The surface we are looking at today is a long, mostly helical face of the exodeoxyribonuclease 7 small subunit from Azoarcus sp. Leucines, valines and other nonpolar side chains run down its middle, with charged and polar groups along its edges. A minibinder of 92 residues was modelled against that face and varied one mutation at a time.

Here is the target sequence: MPKPASSPTSFEAAVAELETIVQQMESGQLSLEDALARYQRGVGLLKFCQETLSGAEQRIRQLEGGELVELRIDTNADGSQECA

And here is the starting binder: SMNGNTPEERAYMKTILGFKIATKGIDLYKKIKREGPEGYGPKLEEIFEDLKEIFTPEQMRRIKREIRRKGMTMAEAIIFIVENIVLMKESL

Every structure and every verdict on binding here was computed, and none has been checked by experiment.

The starting binder met the target with its first and fourth helices. The first lay along the nonpolar strip, from target M25 past L18 to F11, and its lysines paired with target E26, E12 and E57. The fourth followed the target from Y39 to R61. I will compare each variant with the reference, meaning the best design up to that point, and a mutation stayed in only if it improved on that design.

Let us begin with I16T, in the binder's first helix. Predicted binding strength came out far lower than for the reference. The isoleucine had rested against target M25 and E26, whereas the threonine found no lasting partner, and the binder adopted a different pose. Threonine is smaller and carries a hydroxyl, so the likely cost was the loss of nonpolar cover over the methionine.

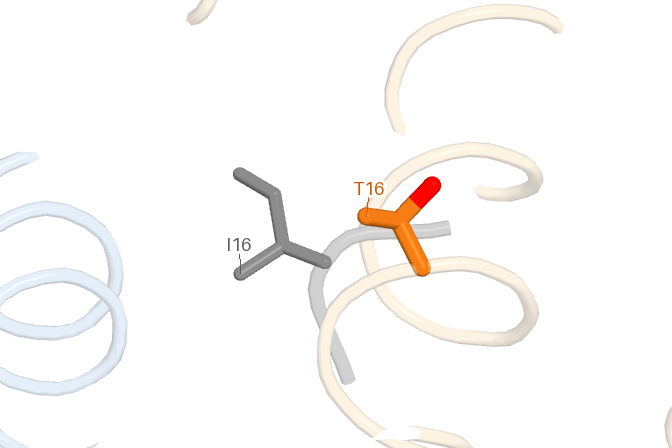
I16T is shown with the old side chain in gray and the new one in orange, while target residues, blue in the close-ups, are here too distant to be drawn. Each close-up shows one of several predicted models, with close polar atoms joined by dashes; the text counts only contacts that most of the models share.

Here is what A22I, further along that helix, did to the binder: it sharply lowered the predicted affinity. The alanine had sat against target L46, and with isoleucine there the binder could not be placed reliably at all. That left no new contacts to inspect, but I would infer that the helices came too close at this spot to admit a bulky, branched side chain.

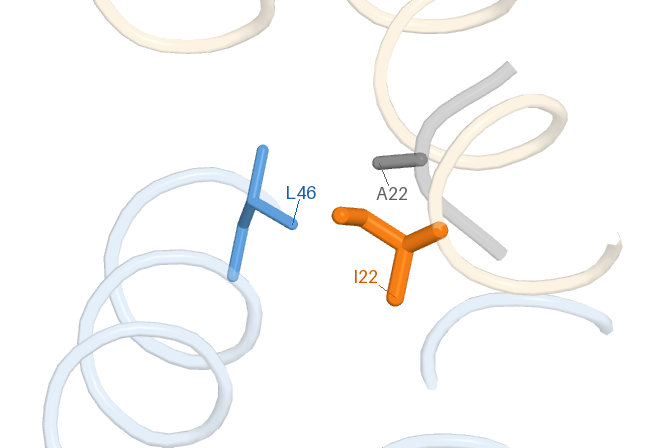
A22I is shown beside target L46.

V86L, in the fourth helix, fell into the class of badly compromised predicted affinity. The valine had touched target L46 and K47, while the leucine variant gave no trustworthy arrangement of the two proteins. Leucine is only one carbon larger, although it branches further from the backbone, and the contacts do not tell us why that mattered so much.

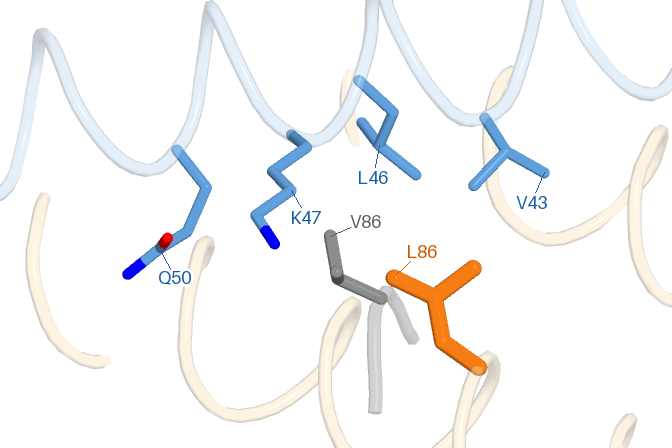
V86L appears with target V43, L46, K47 and Q50.

One turn back along that helix, V82L earned the description affinity-enhancing in the prediction. The valine had contacted target L46 and Q50; the leucine kept only Q50, and the pose shifted. Added contacts therefore cannot account for the gain. Leucine generally suits a helix better than valine does, and it may also have let the binder settle more comfortably. V82L was carried forward into a new reference.

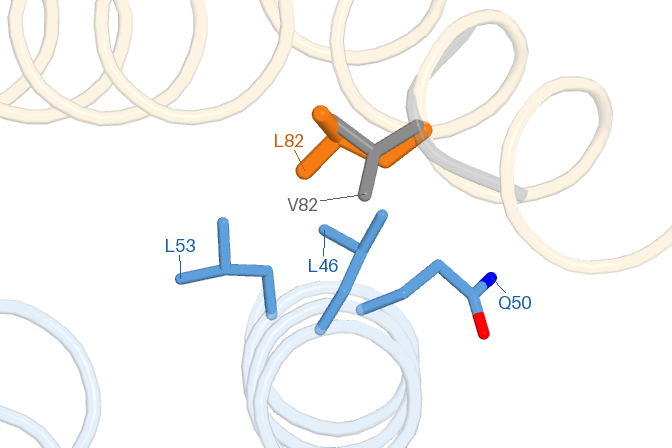
V82L is drawn with target L46, Q50 and L53.

For F19I, in the first helix, the computed outcome against that reference was a heavy loss. The phenylalanine had reached target L18, I21, V22 and M25 on one side and G42 and V43 on the other. With isoleucine, no dependable pose emerged. The broad ring probably filled a hollow between those helical stretches that a shorter, branched side chain could not span.

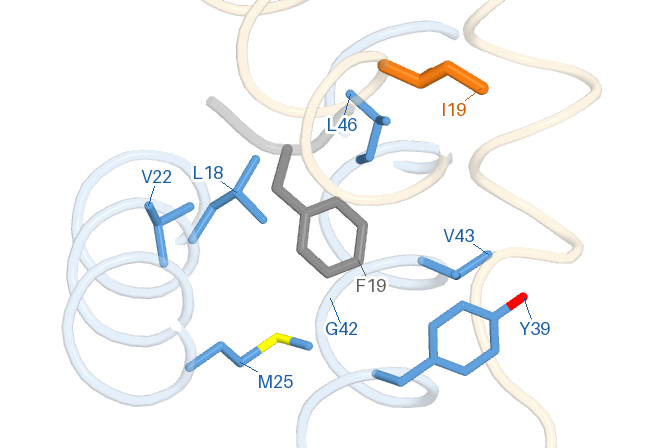
F19I is shown among target L18, V22, M25, Y39, G42, V43 and L46.

With V86E, the modelled grip on the target neither tightened nor loosened. The glutamate lay against target L46 and K47, as the valine had, while the pose shifted and binder F19 picked up target L46. No salt bridge to K47 appeared. Recall that leucine had fared very badly here, so length alone cannot have been the trouble. Perhaps a slender, flexible side chain fitted where leucine's fork did not, although the two were tried with different residues at binder position 82. The valine stayed.

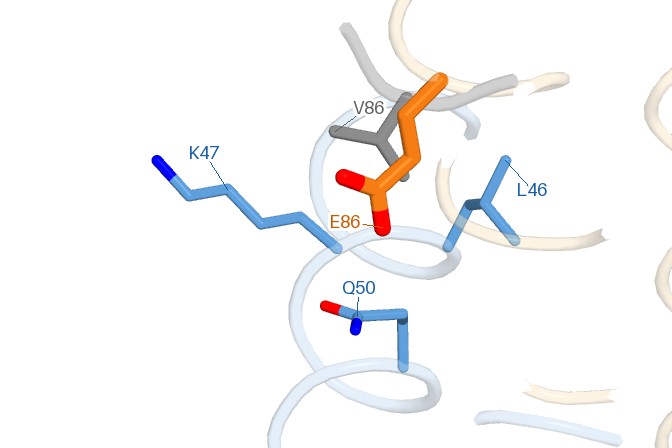
V86E appears beside target L46, K47 and Q50.

Next came T23L, in the first helix, and its predicted binding strength was higher than that of the reference. Threonine and leucine both contacted target L18 and E19, though the pose shifted. With the partners unchanged, the plausible difference was the quality of the fit: leucine offers a larger, wholly nonpolar surface to a target leucine and to the carbon stem of a glutamate. T23L joined V82L in the reference.

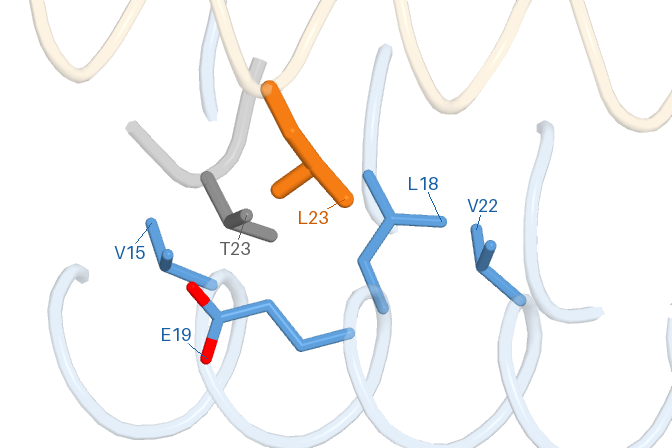
T23L is drawn with target V15, L18, E19 and V22.

What did M74V do to this binder? It left the expected affinity essentially unchanged. This position belonged to the fourth helix, but neither methionine nor valine kept up any contact with the target, which fits the lack of effect. The mutation was not retained.

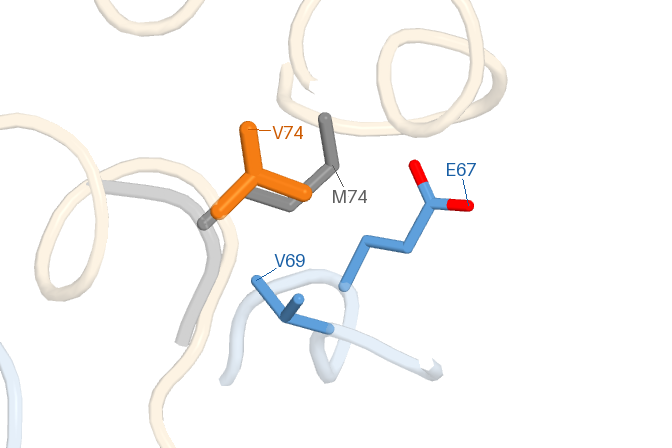
M74V is shown with target E67 and V69.

For K89L, near the end of the fourth helix, predicted affinity was classed as improved. The lysine had leaned on target Y39 and V43 and made a backbone hydrogen bond to Y39. Leucine kept that bond and the contact with V43, but no longer lay against the tyrosine. Elsewhere, binder F19 regained target I21 and binder K30 regained its salt bridge to target E12, both of which had lapsed since the start, while binder I85 lost touch with target L46. An uncharged side chain probably made a better neighbour for the target valine, though the distant adjustments may have contributed. K89L became part of the reference.

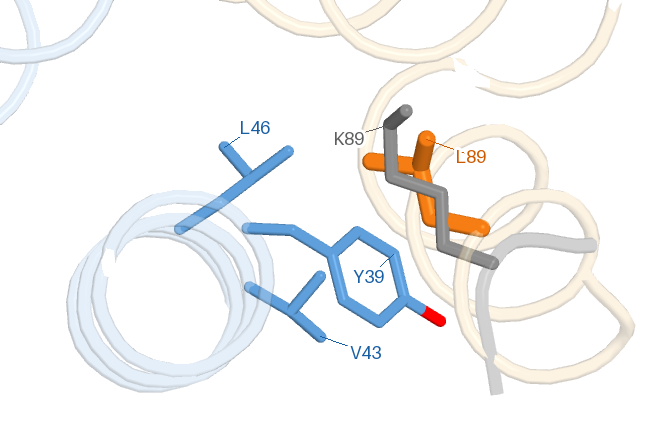
K89L appears with target Y39, V43 and L46.

G71K, in a binder loop, was marked affinity-neutral by the calculation. The glycine had made no persistent contact with the target, and neither did the lysine. The added positive charge evidently found no steady partner across the interface, and the reference stood.

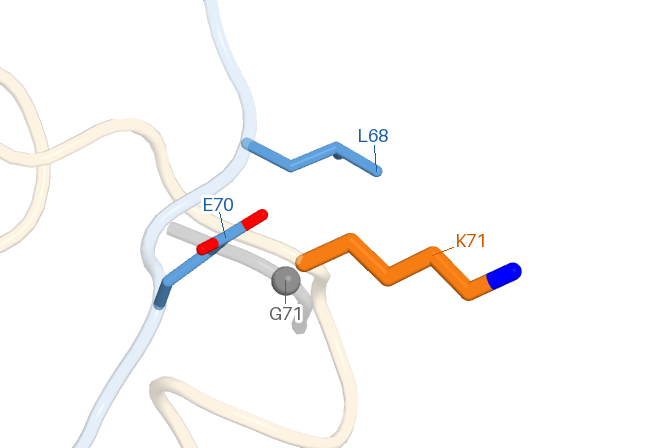
G71K is drawn with target L68 and E70.

Set against the reference, the predicted outcome for Y12I, in the first helix, was a wash. The tyrosine had hydrogen-bonded to the backbone of target M25 and nestled against M25 and A35. Isoleucine kept only the contact with A35. Losing a hydrogen bond at no evident cost suggests that it had contributed little, perhaps because water competes well at the edge of an interface.

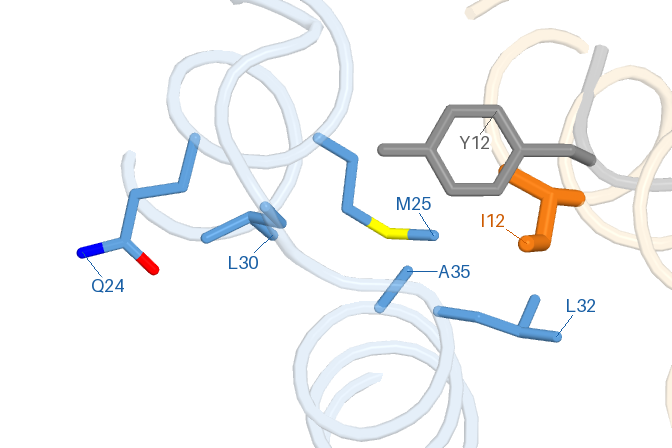
Y12I is shown among target Q24, M25, L30, L32 and A35.

Back in the loop, G71N left the predicted grip neither firmer nor weaker. Asparagine can both donate and accept hydrogen bonds, but like the glycine it formed nothing lasting with the target. Together with the lysine result, this suggested a position with little say in binding.

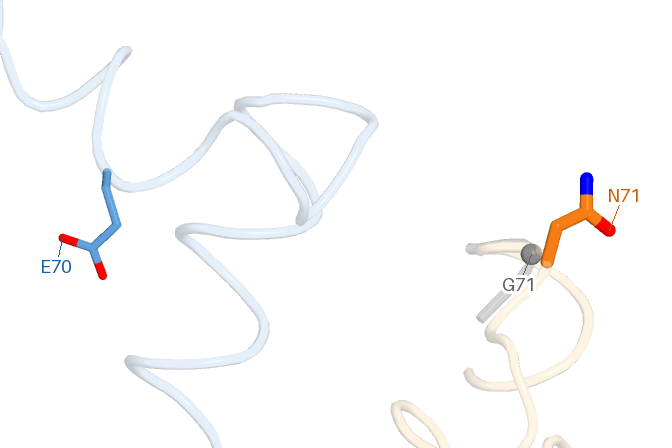
G71N appears with target E70.

Computed binding strength for the Y12E variant seemed level with the reference. In place of the tyrosine's hydrogen bond to target M25 and its packing against M25 and A35, the glutamate only grazed M25. So even a charged residue that gave up nearly all of those contacts was tolerated, though it offered no advantage.

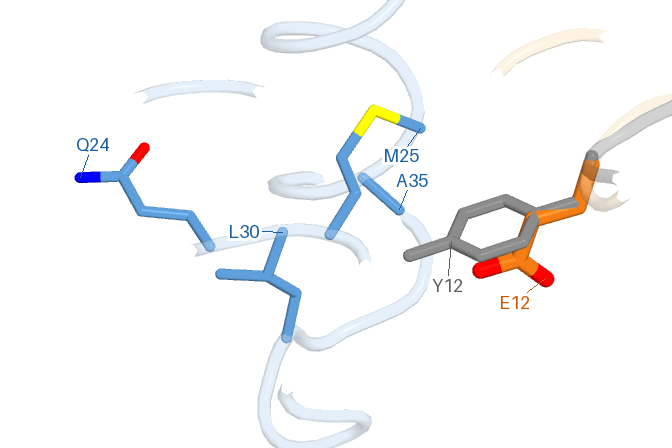
Y12E is drawn with target Q24, M25, L30 and A35.

As for what E83D did in the fourth helix, it kept the modelled affinity about where it was. Glutamate and aspartate both rested against target Q50. The mutation preserved the charge and shortened the side chain by one carbon, and apparently the extra reach had not been needed. The glutamate remained.

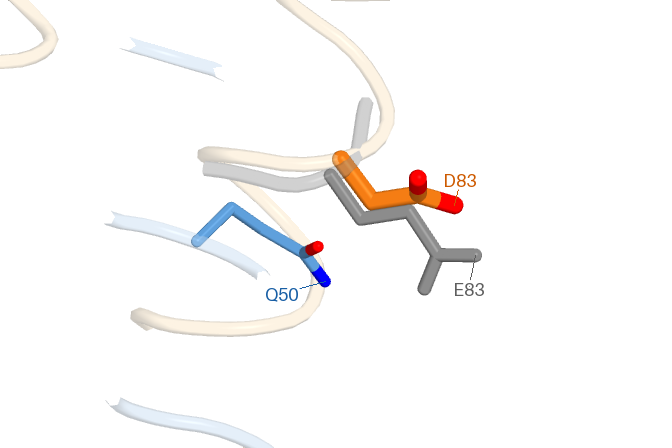
E83D is shown beside target Q50.

Y12V belonged in the class of unaltered predicted affinity. The valine merely brushed target M25 and A35 and lacked the tyrosine's hydrogen bond, while binder E8 gained a contact with target L32. That contact may have offered some compensation, but isoleucine and glutamate had managed without it. The simpler reading is that binder position 12 bore little of the load, and the reference kept its tyrosine.

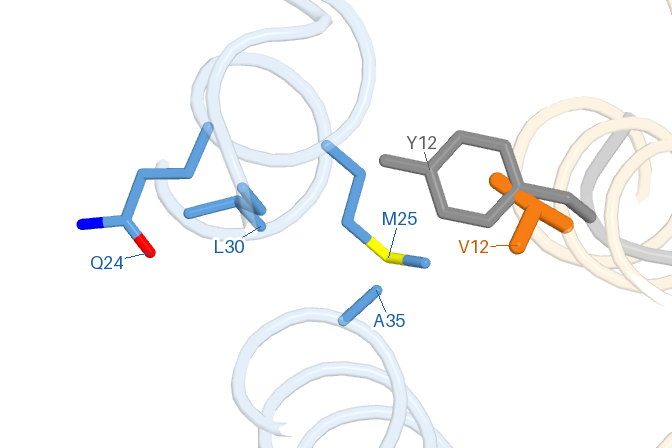
Y12V appears with target Q24, M25, L30 and A35.

Toward the other end of the first helix, the prediction labelled Y29R affinity-neutral. The tyrosine had lain against target L53 and E57 and hydrogen-bonded to E57. Arginine still touched L53 and formed a salt bridge with E57. Meanwhile binder E76 came up against target E57, a like charge, and binder K30 lost its salt bridge to target E12. The gains and losses may have cancelled, and the mutation was not kept.

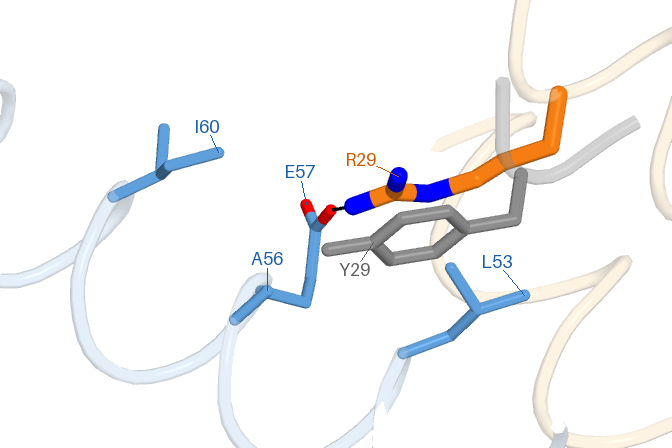
Y29R is drawn with target L53, A56, E57 and I60.

For E45M, in the binder's second helix, the computed outcome was neither a gain nor a loss against the reference. Neither glutamate nor methionine engaged the target in any sustained way, so trading a charge for a nonpolar group presumably had nothing to act on.

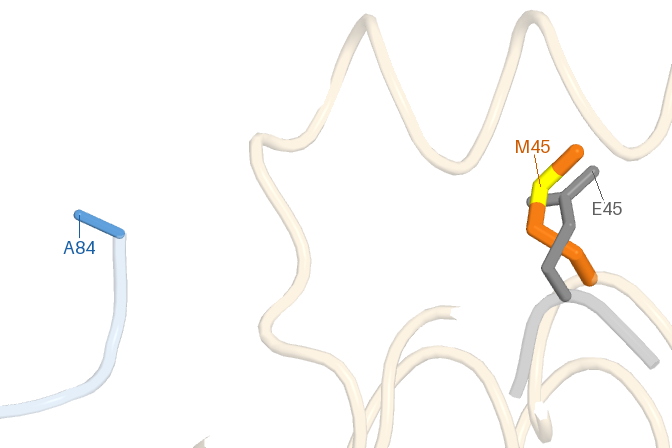
E45M is shown with target A84.

The best design overall was therefore the one carrying V82L, T23L and K89L. Its predicted binding ranked far above that of the starting binder, and its interface was modelled with confidence.

Here is its sequence: SMNGNTPEERAYMKTILGFKIALKGIDLYKKIKREGPEGYGPKLEEIFEDLKEIFTPEQMRRIKREIRRKGMTMAEAIIFILENIVLMLESL

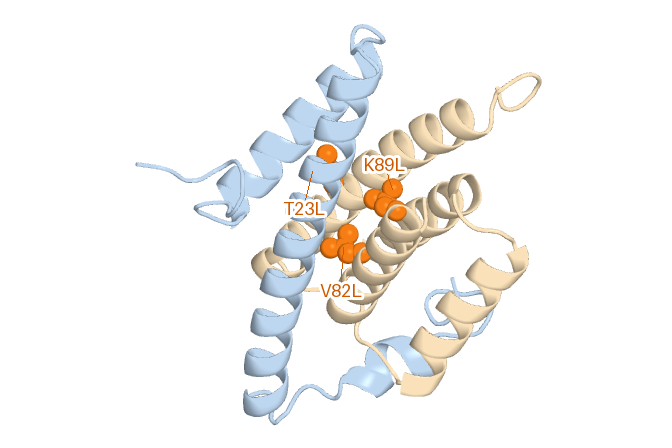
The whole final complex is shown with the target in pale blue, the binder in pale orange and the side chains that differ from the start as orange spheres.

So what did this target want from a binder? The predictions favored a nonpolar core with side chains sized to their places. On the binder's first helix, that meant isoleucine at 16 over target M25, phenylalanine at 19 between the target's helical stretches, a small alanine at 22 against target L46, and leucine at 23 against target L18. On the fourth helix, they favored leucine at 82 beside target Q50 and leucine at 89 beside target V43, with either valine or glutamate at 86. Salt bridges to target E12, E26, K47, E57 and R61 bordered that core, although their individual worth was never isolated.

The changes to avoid, by these predictions, were a smaller polar residue at binder position 16, an isoleucine in place of the ring at 19, added bulk at 22, and leucine at 86. The substitutions tried at binder positions 12, 29 and 83 made little difference, as did those away from the interface at 45, 71 and 74. What the predictions favored was leucine at selected positions already facing the target, with the close fit around binder I16, F19 and A22 left intact.